The binder covers a patch where two separate stretches of the target meet. One is a proline-rich strand and loop near the start of the chain; the other is a later strand and loop with arginines close by. The target is UPF0235 protein FJW79_00780, from Actinomycetota, and the binder is a 93-residue minibinder that lays its second and third helices across this surface.

Target sequence: MAGMALPPEVVAPHPDGVVVTVWVVPGASRDEVVGRHGGALRVRVTAPADGGRANRAAAALVARALGGEGGTVISGRASRRKRVVVAGVSAAAAAMRLQSVIGDG

Starting binder: SFRSAREAARIVREELAPEIRELILENSPESLSELSDFLFAMAIEVFKKSKEYSRPFYRFGSILDDGAENGTSAEELLREMEKFLAELKRLSQ

Predicted starting complex, target first:
Amino acid sequence: MAGMALPPEVVAPHPDGVVVTVWVVPGASRDEVVGRHGGALRVRVTAPADGGRANRAAAALVARALGGEGGTVISGRASRRKRVVVAGVSAAAAAMRLQSVIGDG
Amino acid sequence: SFRSAREAARIVREELAPEIRELILENSPESLSELSDFLFAMAIEVFKKSKEYSRPFYRFGSILDDGAENGTSAEELLREMEKFLAELKRLSQ
């Protein structure tokens, strides 16, 4: 089976699982993984941009999409572009799960 | 690219530490963000040689990113730098 590898800057290995670069749009009409936005995975969350709510929502959404055990924002807490560690999933598995949502933007 | 994670750790401790210290002392959002991005890039490359060596790079990168966003003092960041360097030394022994 020919697999589609994600670009290194979107998904990279991390000792606890993977680290995913995301671009977060807060205050959206629904939570969804939209696709690629440059070197990031574009996600939309209904949570507002304050109090860390968008961060928690984005981390949870990405972890759910990848089948991981949980998500933690490790950089970009005050920025749309964030790094999220998703535990319990390999880079290969993450790439497989995201291939249907990664496409031309 | 490095021949090993031990070599990468040595380069950071012995050759790059003065530049890292200078960026921490500058203590601007830009200098700290640049340094954080460098540590994350190093973490990814170091991981290819050793999962264990990559952890201190990810950890310190995150601390620097928080410092850029929240205004962590240079003094505190220098203490975190010393912990980072000490961990690299411990791993290399």

Every structure here is computed, and every gain or loss in binding is a prediction rather than a measurement. Edits are always to the binder, and each design is built on and compared with the current lead, initially the starting binder.

## Charges at 44 and 58

What does I44→K + Y58→D do? The design scores far below the current lead. On helix 2, I44 rests against the target's A12. On helix 3, Y58 lies against the target's H14, P15 and V19 and hydrogen-bonds to its P13 backbone. The model cannot place the variant reliably. Charges probably suit these largely nonpolar contacts poorly, though either edit could be responsible.

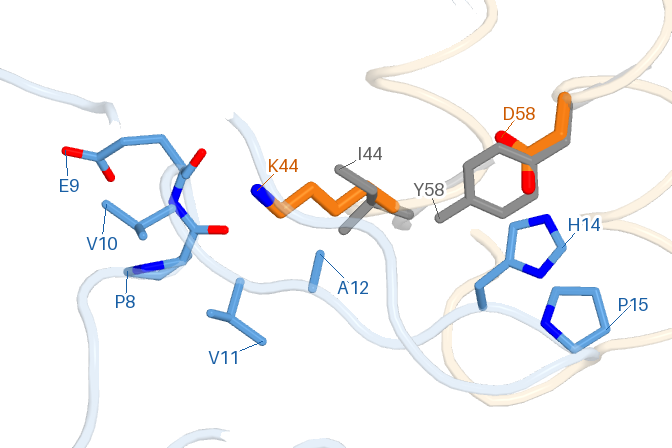
I44→K + Y58→D, laid onto the earlier pose near the target's A12, H14 and P15, with old side chains gray, new ones orange and target residues blue. Throughout, dashed lines are the polar contacts of just the one model drawn; a bond that most other predictions lack is treated as absent in the text.

## The hydroxyl at 58

How does Y58→F fare? It is expected to be a weaker binder. The ring still meets the target's H14, P15 and V19, but without a hydroxyl the hydrogen bond to P13 disappears. The binder's S62 also stops packing against the target's I74. Either loss may matter in this setting.

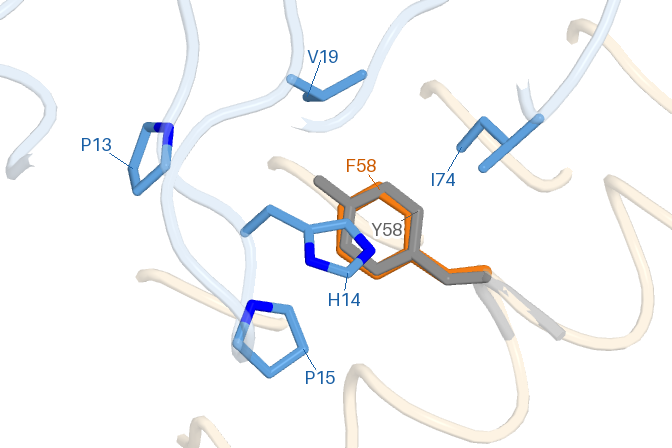
Y58→F beside the target's P13, H14, P15 and V19.

## Arginine and tryptophan

What about F40→R + Y58→W? By the model, this design is much less likely to bind, and its placement is uncertain. F40, on helix 2, normally sits against the target's I74, S75 and R83. Arginine would bring like charge toward R83, while tryptophan needs more room than tyrosine. The effects cannot be separated.

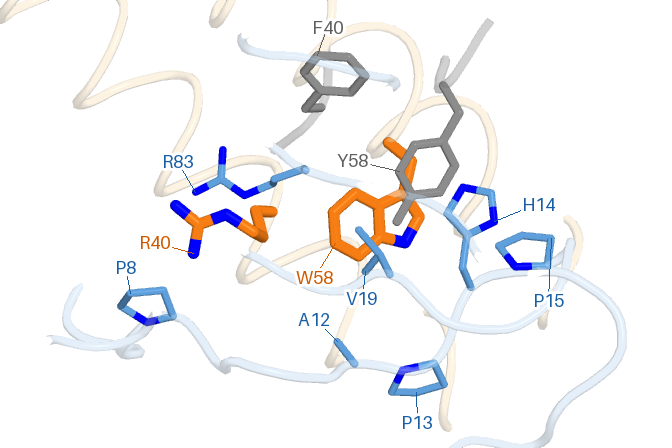
F40→R + Y58→W with the target's P13, H14, P15, V19 and R83.

## Smaller hydrophobes on helix 2

Can I44→V + F47→L fill the same space? The pair scores below the current lead. L47 keeps the phenylalanine's contacts with the target's P13, H14 and P15, but V44 meets P13 instead of A12. The binder shifts: its D65 gains a salt bridge to the target's R83, while its Y58 leaves V19 and its S62 loses a hydrogen bond to I74. The smaller side chains may seat the helices less well.

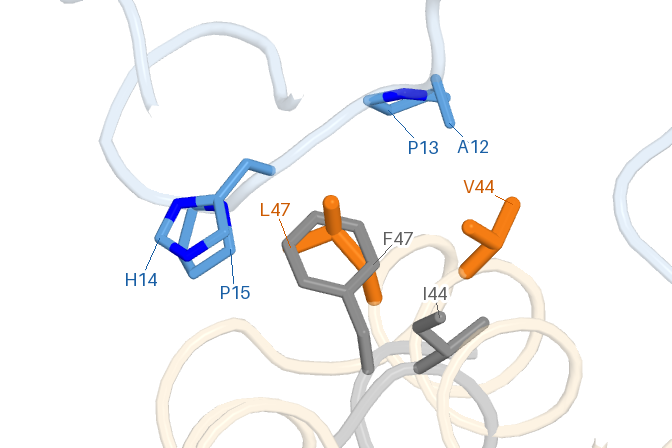
I44→V + F47→L against the target's A12, P13, H14 and P15.

## Threonine at 37

What follows from D37→T? The edit is computed to be strongly unfavorable. D37, on helix 2, forms a salt bridge with the target's R83, which neutral threonine cannot reproduce. No dependable binding arrangement emerges, suggesting that this charge pair helps anchor the helix.

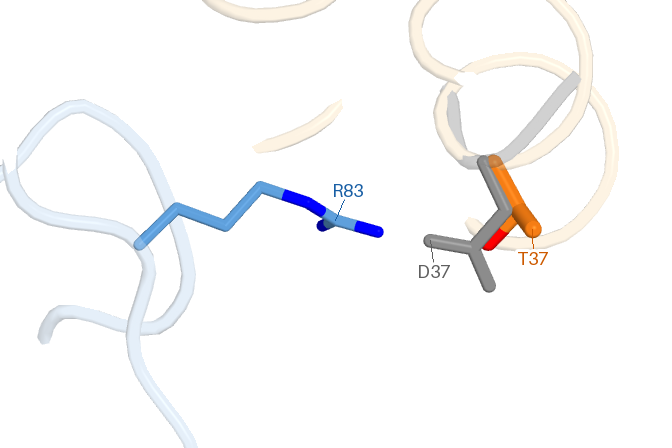
D37→T, laid onto the earlier pose beside the target's R83.

## Serine at 66

And D66→S, on helix 3? This design is less likely to bind, by the model. The aspartate's salt bridge with the target's R77 becomes a hydrogen bond from serine. The partner is the same, so the lost charge attraction is the likely cost.

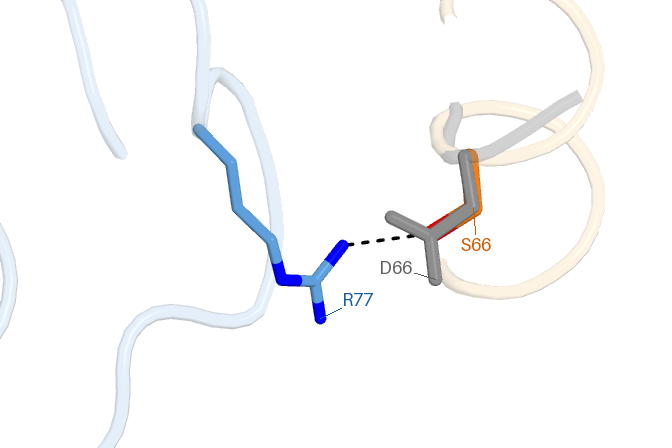
D66→S next to the target's R77.

## Aspartate at 41

Is there room for A41→D? The result scores far below the current lead, with no convincing fit to the target. A41 has no consistent target contact, so lost contacts cannot explain this. A larger, charged group beside F40 may disturb helix 2 or its approach to the target.

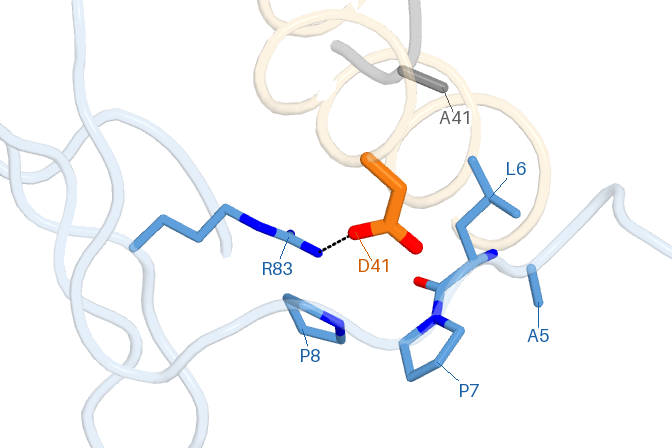
A41→D with the target's A5, L6, P7, P8 and R83.

## A ring at 51

What does K51→F bring? It is expected to be a much weaker binder, and the model finds no trustworthy position for it. K51, on helix 3, leans on the target's P15. Rings often pair well with proline, but this spot may need lysine's flexibility or charge.

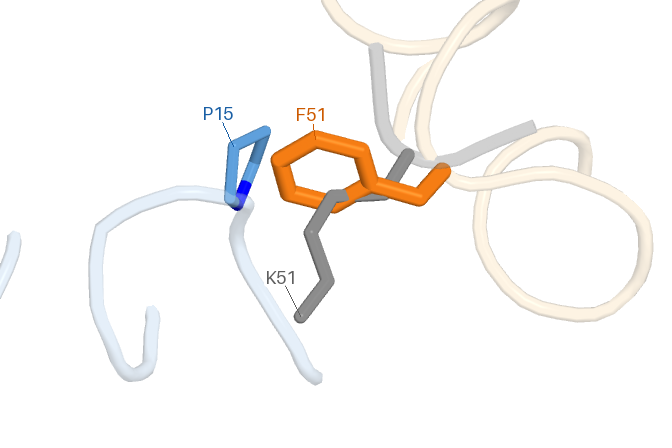
K51→F beside the target's P15.

## Proline at 62

How does helix 3 take S62→P? The edit is computed to be unfavorable. Proline touches the target's I74 and S75 but cannot donate serine's hydrogen bond to the I74 backbone, and it may strain the helix. The binder's D65 loses its bond to the target's G76 too. New helix 2 contacts with the target's M4, P7 and R81 apparently do not compensate.

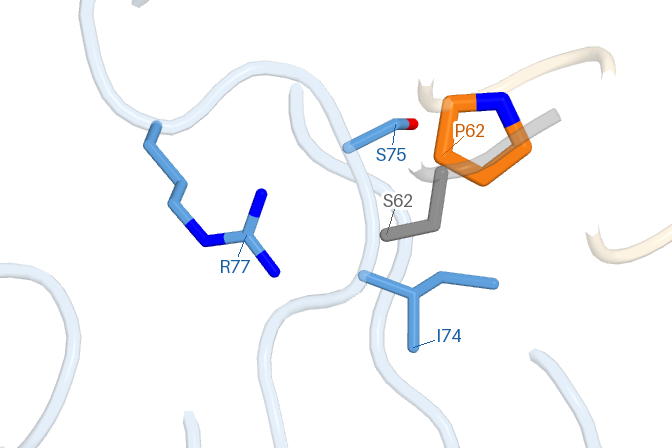
S62→P near the target's I74, S75 and R77.

## Leucine at 40

Can F40→L stand in for the ring? By the model, binding becomes far less likely, with no reliable pose. Leucine is still hydrophobic, so greasiness alone seems insufficient. The target's I74, S75 and R83 probably call for phenylalanine's broad, flat face.

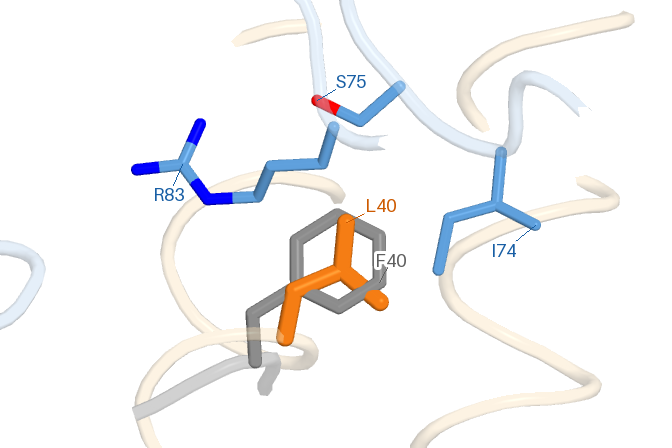
F40→L with the target's I74, S75 and R83.

## Hydrophobes along helix 3

Where does Y58→L + E69→F land? It scores far below the current lead and cannot be placed with confidence. E69 lies along the target's G76–A78 loop and hydrogen-bonds to the backbone of R77 and A78. Phenylalanine's side chain cannot make such bonds, and leucine removes the ring at 58. Either could account for the drop.

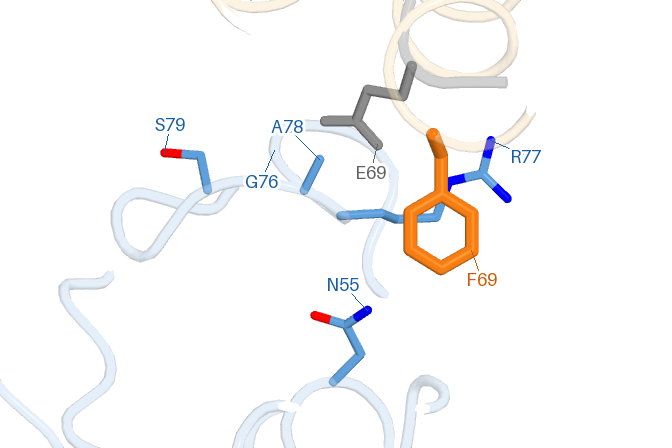
E69→F by the target's G76, R77, A78 and S79.

## Serine at 65

What happens with D65→S? The design is expected to be a stronger binder and becomes the current lead. Like aspartate, serine sits against the target's S75 and hydrogen-bonds to the G76 backbone, while the binder's E69 stops packing against the target's R77. The contacts offer no clear explanation; perhaps a small neutral group fits more easily beside the acidic D66 and E69.

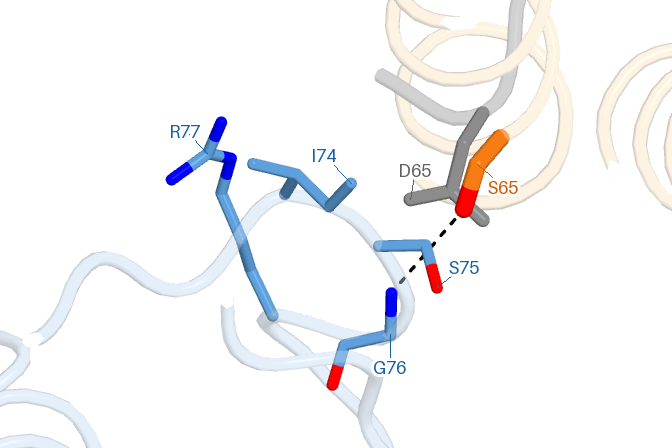
D65→S alongside the target's I74, S75, G76 and R77.

## Amides at 40 and 66

With S65 carried forward, how does F40→N + D66→N do? The pair is computed to be highly unfavorable, leaving the binder's position unresolved. It removes both the ring against the target's I74, S75 and R83 and the charge facing its R77. That fits the earlier single edits at these sites, though each one's share is unknown.

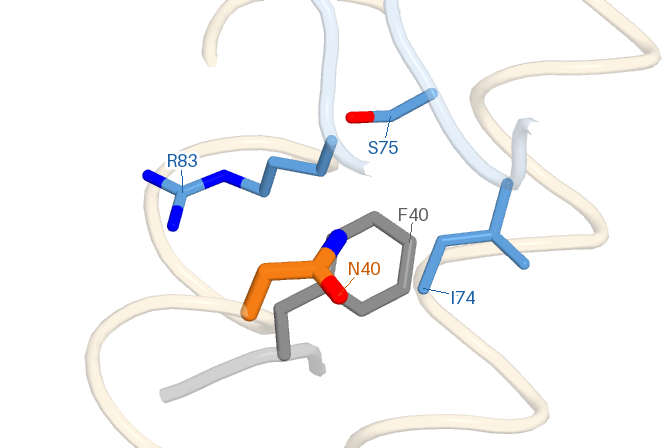
F40→N near the target's I74, S75 and R83.

## Valine and serine on helix 3

What comes of Y58→V + E69→S? A much weaker binder is predicted, without a credible pose. Valine offers less surface to the target's H14, P15 and V19, and serine may be too short for the R77–S79 backbone that glutamate reaches. Neither edit is isolated.

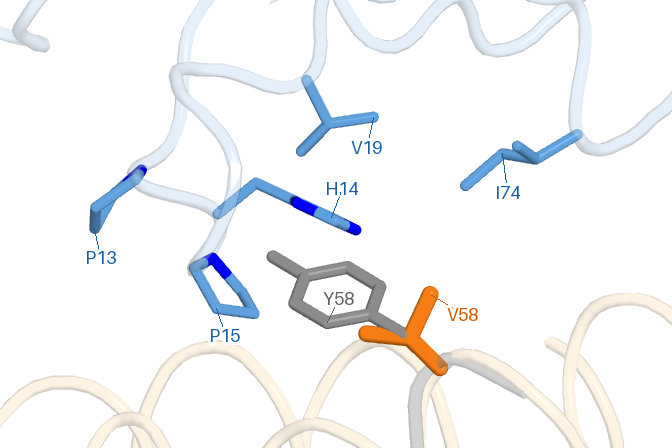
Y58→V, laid onto the earlier pose by the target's P13, H14, P15 and V19.

## Positions 38 and 58

How does F38→K + Y58→F compare? It scores above the current lead and takes its place. Position 38, on helix 2, makes no lasting target contact with either side chain. F58 keeps the contacts with the target's H14, P15 and V19 and gives up the bond to P13. Since Y58→F alone scored below the starting binder, K38 or the presence of S65 may change the balance, but the contacts do not show how.

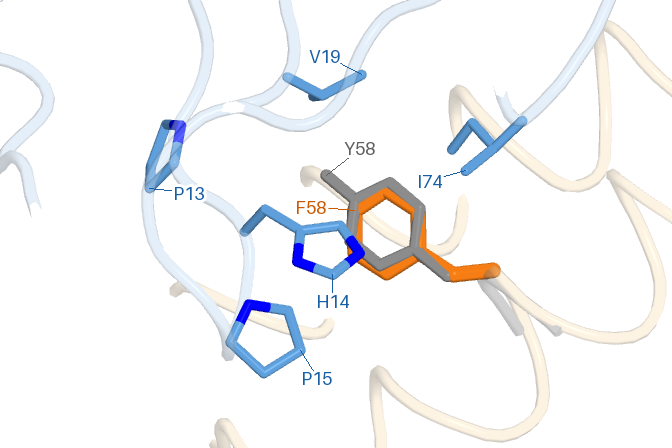
Y58→F against the target's P13, H14, P15 and V19.

## Glutamine at 69

What does E69→Q do to the design carrying K38, F58 and S65? It makes binding less likely, by the model. Glutamine keeps the packing on the target's G76 and A78 and the hydrogen bonds to the R77 and A78 backbone. With contacts unchanged, a plausible inference is that a negative charge suits this arginine-bearing loop better.

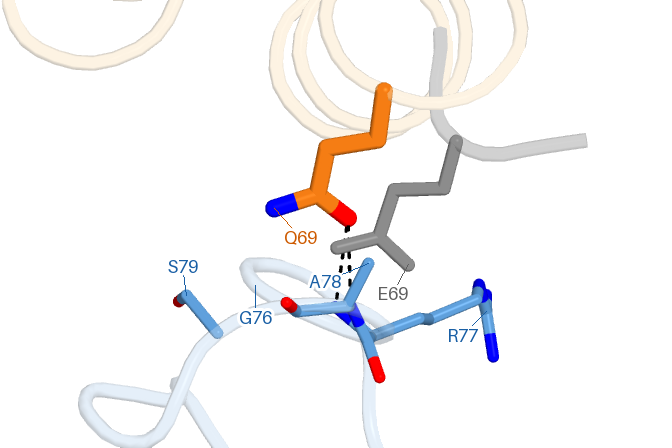
E69→Q beside the target's G76, R77, A78 and S79.

## What this target wants

The best design overall is F38→K + Y58→F + D65→S. It scores far above the starting binder, and its interface is predicted with confidence.

Final binder: SFRSAREAARIVREELAPEIRELILENSPESLSELSDKLFAMAIEVFKKSKEYSRPFFRFGSILSDGAENGTSAEELLREMEKFLAELKRLSQ

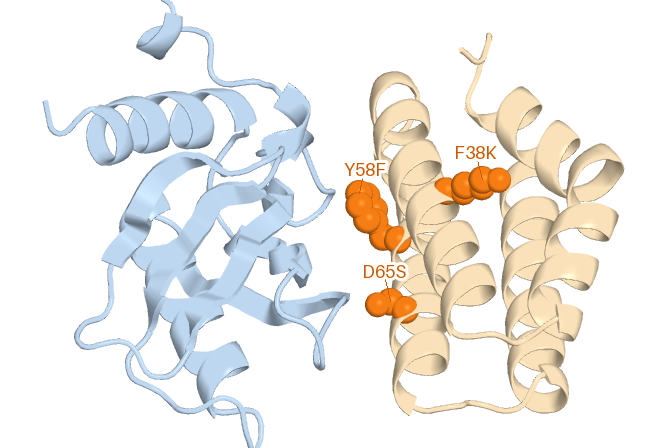
The final complex, with the target pale blue, the binder pale orange and the side chains that differ from the start as orange spheres.

The predictions favor a hydrophobic center on the binder: phenylalanine at 40 against the target's I74, S75 and R83, and tyrosine or phenylalanine at 58 against its H14, P15 and V19, depending on the rest of the binder. The binder's I44 and F47, which were better kept than shrunk together, cover the target's A12–P15. Its K51 leans on the target's P15, as does its R55, which also pairs with the target's D16 and was never edited.

Around that center, the model prefers acids at binder positions 37, 66 and 69, facing the target's R83, R77 and loop backbone respectively. Serines at binder positions 62 and 65 supply hydrogen bonds to the backbone of the target's I74 and G76. Lysine at 38 is carried along, with no isolated effect.

The predictions argue against neutralizing those acids, replacing the ring at 40, or introducing aspartate at 41, phenylalanine at 51 or proline at 62. Every design without tyrosine or phenylalanine at 58 also scores far below its lead, though each carries a second edit.